A nanobody against a VOC family protein

The starting design was a nanobody of 120 residues, modelled against a VOC family protein with much of its CDR3 lying over the target's strands and neighbouring loops.

The target: MKAKVKQIECVYIPITNPYESADWYQRNLGLELINPVTEDQVQLRIGDNQAIFLIKTKEKTTLNYIEVGGTEMSALTLEVTNIEEIYYNMKTNGVRIEGINETDGCGDFFEVFDPDGNKISIWGGWK

The starting nanobody: QVQLVETGGGLVQAGGSLRLSCAASGNISSITRMGWFRQAPGKQRELVAAITSGGDTKYADSVKGRFTISRDNTKGSVYLQMNSLKPEDTAVYYCAALLWFSSNRPKTYWGRGTQVTVSS

Every structure and outcome here was computed, and none was tested by experiment. Numbering runs sequentially along each chain, with no antibody scheme.

At the centre sat the target's W126, a loop tryptophan surrounded by the binder's R33, F37, L47, A50, A96, L98 and T108. Nearby, the target's W123 met the binder's R33, L98, W100 and P106, and R33 also formed a salt bridge with the target's E79. Each candidate added mutations to the best design so far, which I'll call the working design.

We begin with G35→D/R105→K/T108→R, a large loss for predicted binding. No reliable pose emerged. Before, the binder's G35 in CDR1 had grazed the target's W126, while in CDR3 R105 lay against F109 and T108 hydrogen-bonded to W126. Bringing larger, charged side chains beside that tryptophan may have crowded it.

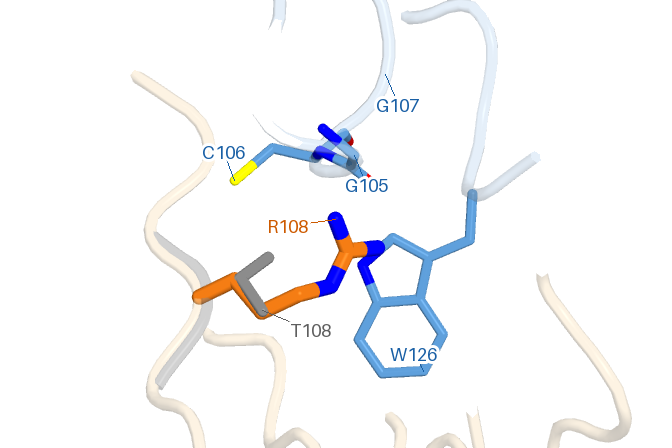
T108→R laid onto the earlier pose near the target's G105, C106 and W126, with the old side chain gray, the new one orange and target residues blue. Each close-up shows one of several predicted models, with close polar atoms joined by dashes; the description keeps to bonds found in a majority of the models.

Binding-wise, the R105→V/P106→G variant was predicted to be severely impaired. Both CDR3 residues had rested on the target's F109, and the proline on W123 too. The model could no longer place the binder with confidence, perhaps because valine lacks arginine's reach and glycine lacks proline's ring.

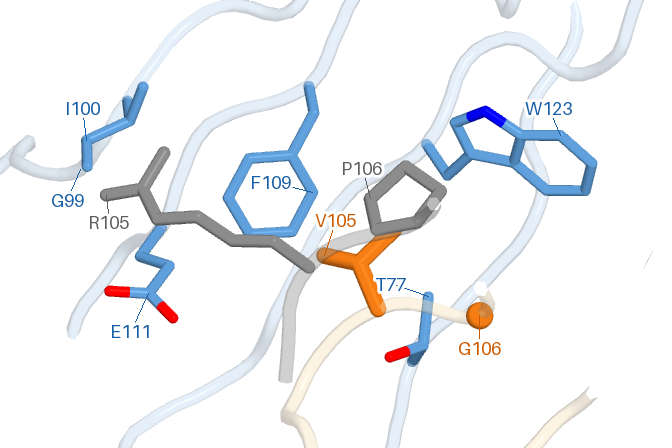
R105→V/P106→G with the target's F109, E111 and W123.

Next came L98→I/N104→P, which was computed to be weaker than the working design. Isoleucine still touched both target tryptophans. Proline kept the contact with the target's M73 but gave up asparagine's hydrogen bonds to S74. Those bonds need not have been the cause, since proline also restricts the backbone and isoleucine branches differently from leucine.

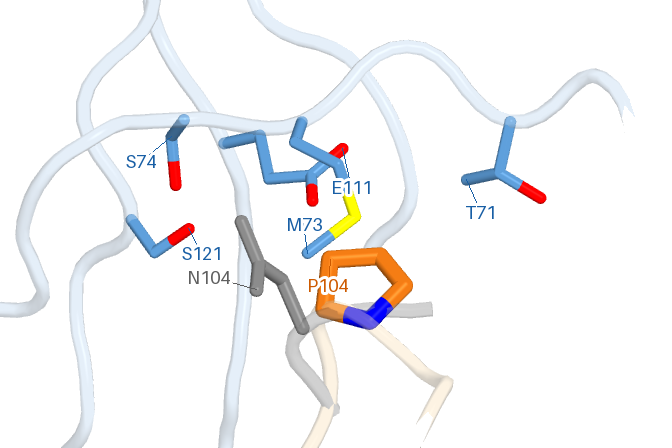
N104→P with the target's M73 and S74.

For the S102→R/S103→T/T108→N variant, predicted affinity rose. In CDR3, S102 had had no steady partner, whereas arginine formed a salt bridge with the target's E67. Position 103 went from brushing the target's M73 to resting on T71. N108 kept threonine's contacts with C106 and W126 and added a hydrogen bond to the target's G105 backbone.

Elsewhere, the binder's R105 gained a salt bridge with E111 and P106 reached C106, while N104 lost its bond to the S74 backbone. Pairing with the target's acids plausibly helped, though no single mutation can take the credit. This became the working design.

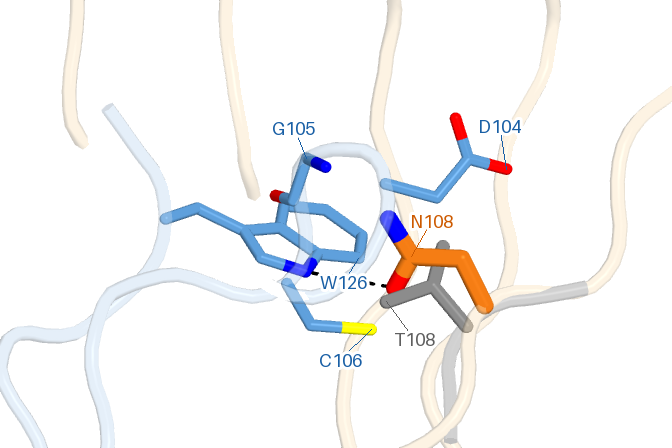
T108→N with the target's G105, C106 and W126.

With R33→K/L98→Y, predicted binding went down sharply. Lysine kept its charge and still touched the target's W126, but lost arginine's contacts with E79 and W123. Tyrosine retained both tryptophans and added C106, yet the binder's W100 came away from T77 and W123. New contacts from the binder's W110 to the target's D104 and G105 apparently did not compensate. Charge alone may be insufficient at 33, or tyrosine too bulky at 98.

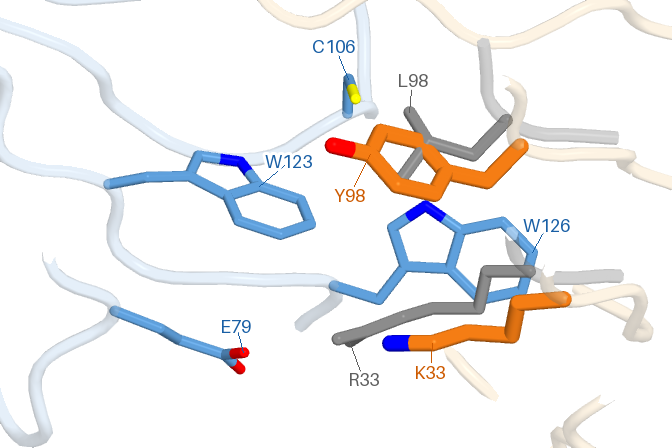
R33→K/L98→Y with the target's E79, C106, W123 and W126.

G35→F/L98→I/P106→I was a heavy loss for modelled binding and left no dependable pose. Glycine had sat close to the target's W126, leucine against both tryptophans, and proline against C106 and F109. All the replacements were hydrophobic, so I would suspect shape, such as too little room at 35.

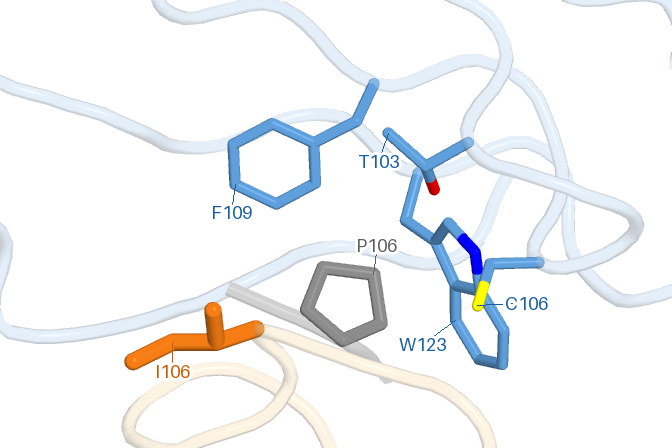
P106→I laid onto the earlier pose near the target's C106, F109 and W123.

In binding terms, R33→I/W100→Y/N104→W was predicted to be badly impaired, with no convincing placement. Isoleucine could not replace the salt bridge to the target's E79. Tyrosine offered a smaller ring where W100 had covered T77, F109 and W123, and tryptophan added bulk where N104 had bonded to S74 and S121. Any of these might have contributed.

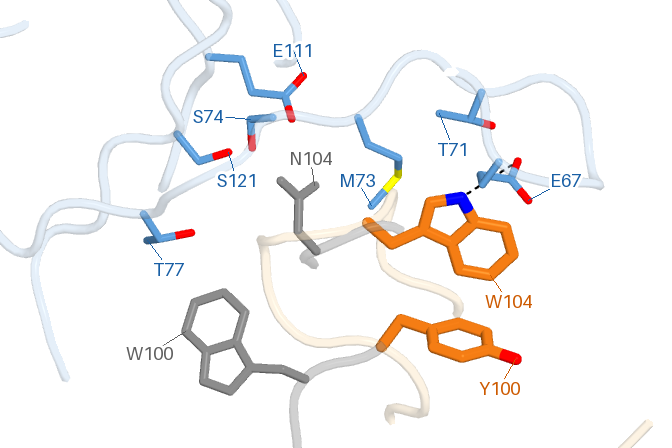
W100→Y/N104→W with the target's M73, S74, T77 and S121.

Against the working design, R33→N/L98→F/T103→I was computed to be far weaker. Its position on the target was uncertain. Asparagine is short and neutral, a poor substitute opposite the target's E79, and phenylalanine may have crowded the tryptophans that leucine had touched. Isoleucine, meanwhile, removed a hydroxyl beside the target's T71.

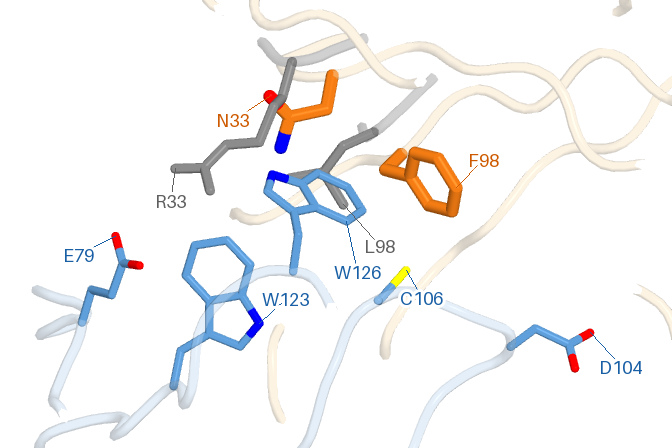
R33→N/L98→F with the target's E79, W123 and W126.

For R33→L/W100→Q/N104→D, expected affinity fell steeply, and the model settled on no trustworthy pose. Leucine removed the charge facing the target's E79, and glutamine removed the aromatic surface against W123. Aspartate placed a negative charge where asparagine had met S74 and S121, not far from the target's E111, which may have repelled it.

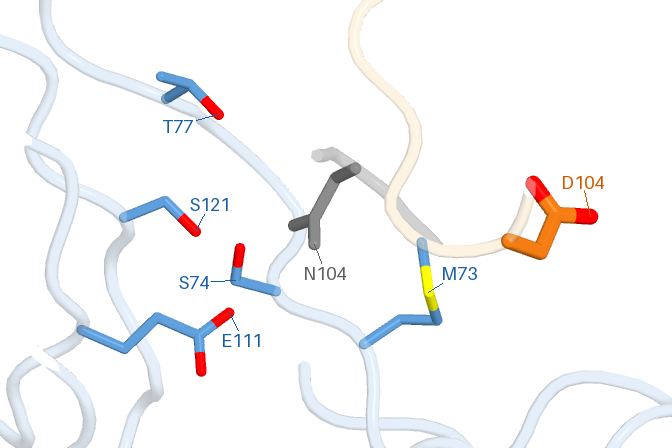
N104→D laid onto the earlier pose near the target's S74, E111 and S121.

What happened with K58→E/N104→G was that predicted binding went up. In CDR2, lysine had hydrogen-bonded to the target's W126 backbone, while glutamate found no steady partner. Glycine gave up the bonds to S74 and S121 and only skimmed M73, T77 and F109. These lost contacts don't explain a gain, though glycine may have let CDR3 bend more comfortably. Both mutations joined the working design.

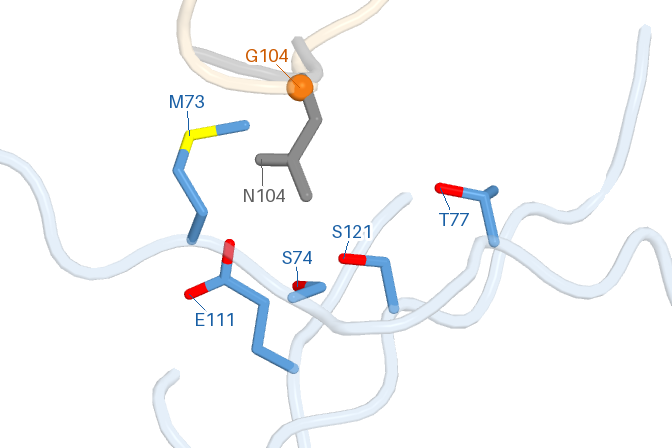
N104→G with the target's M73, S74, T77 and S121.

A97→G/L99→I was a gain for predicted binding. Position 97, near the base of CDR3, only grazed the target's W126 before and after, and neither residue at 99 had a steady target contact. Any benefit was presumably indirect, perhaps through the loop's shape. This pair was also carried forward.

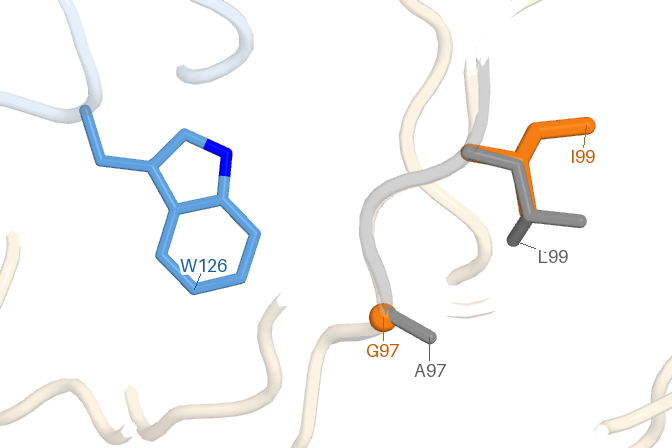
A97→G/L99→I with the target's W126.

As for binding, A50→G/R105→L/N108→F was predicted to be greatly impaired, and it yielded no credible pose. Glycine removed a CDR2 methyl that had touched the target's W126. Leucine could not pair with E111, and phenylalanine could not supply asparagine's side-chain hydrogen bonding near G105 and W126. Added hydrophobic surface seemed a poor trade for these polar links.

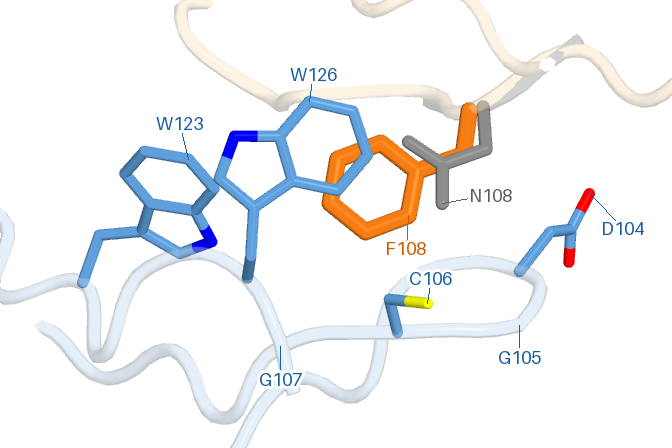
N108→F with the target's G105, C106 and W126.

E58→V/G97→I/T103→G came out much weaker than the working design in the prediction. Positions 58 and 97 had little target contact before or after. Glycine at 103 loosened the hold on the target's T71, although the binder's W100 gained F109 and R102 gained V68. Such modest changes hardly explain the drop, and isoleucine may have disturbed the base of CDR3.

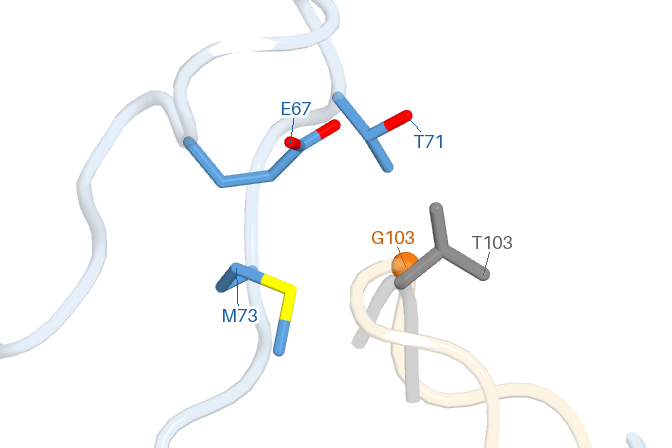
T103→G with the target's E67, T71 and M73.

For T103→K/P106→S, computed affinity fell a long way, and no firm pose remained. A long, charged lysine replaced the compact threonine against the target's T71. Serine removed the ring that had rested on C106 and F109 and probably braced the loop.

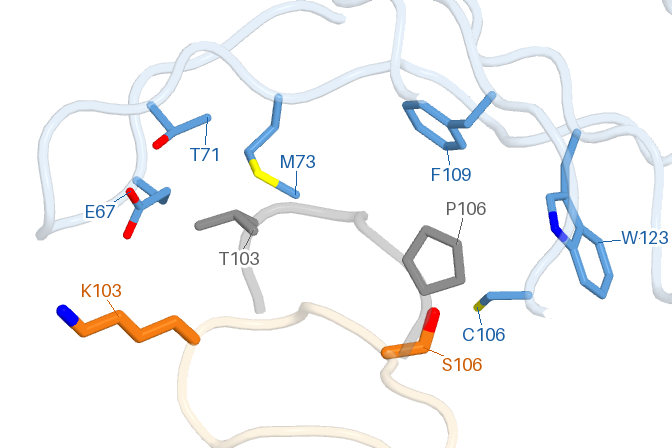
T103→K/P106→S laid onto the earlier pose near the target's T71, C106 and F109.

With G97→S/R102→L/P106→R, predicted binding went down markedly. Serine still only brushed the target's W126, but leucine lost the salt bridge with E67. Arginine at 106 kept C106 and exchanged F109 for W123, while the binder's W100 lost T77 and W123, and F37 lost G105. I would infer that the loop had shifted as well as losing a charge pair.

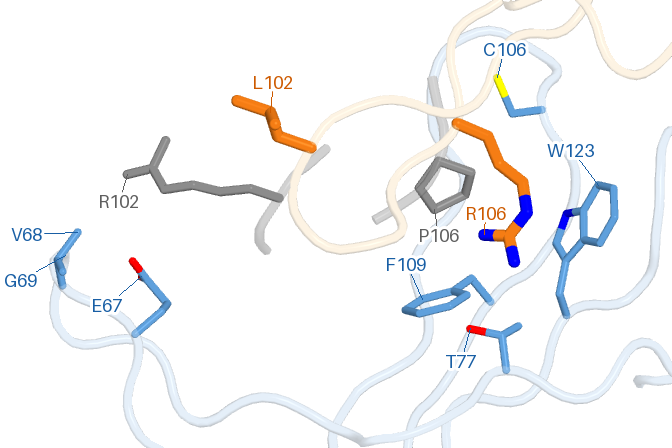
R102→L/P106→R with the target's E67, C106, F109 and W123.

The best design overall therefore carried K58→E/A97→G/L99→I/S102→R/S103→T/N104→G/T108→N. It was predicted to bind far better than the start, with a confidently modelled interface.

Its sequence: QVQLVETGGGLVQAGGSLRLSCAASGNISSITRMGWFRQAPGKQRELVAAITSGGDTEYADSVKGRFTISRDNTKGSVYLQMNSLKPEDTAVYYCAGLIWFRTGRPKNYWGRGTQVTVSS

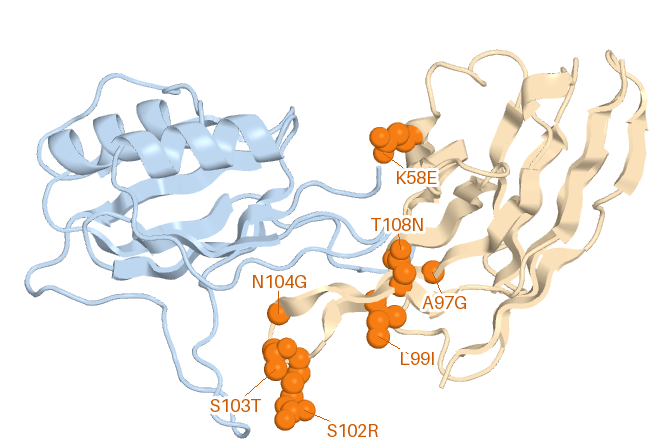
The whole final complex, with the target pale blue, the binder pale orange and side chains that differ from the start as orange spheres.

So what does this target want? The predictions favor a snug pocket for its W126, lined by the binder's F37, L47, A50, A96 and L98, with W100 against the target's T77 and W123. They favor arginines facing its acids: the binder's R33 with E79, R45 with D104, R102 with E67 and R105 with E111. They also favor a compact threonine at binder position 103, proline at 106, a small hydrogen-bonding side chain at 108, and glycine at 35, 97 and 104.

They argue against added bulk beside W126 and against replacing R33, R105 or P106. Because mutations always came in groups, these are preferences of combinations, and each residue's share remains an inference.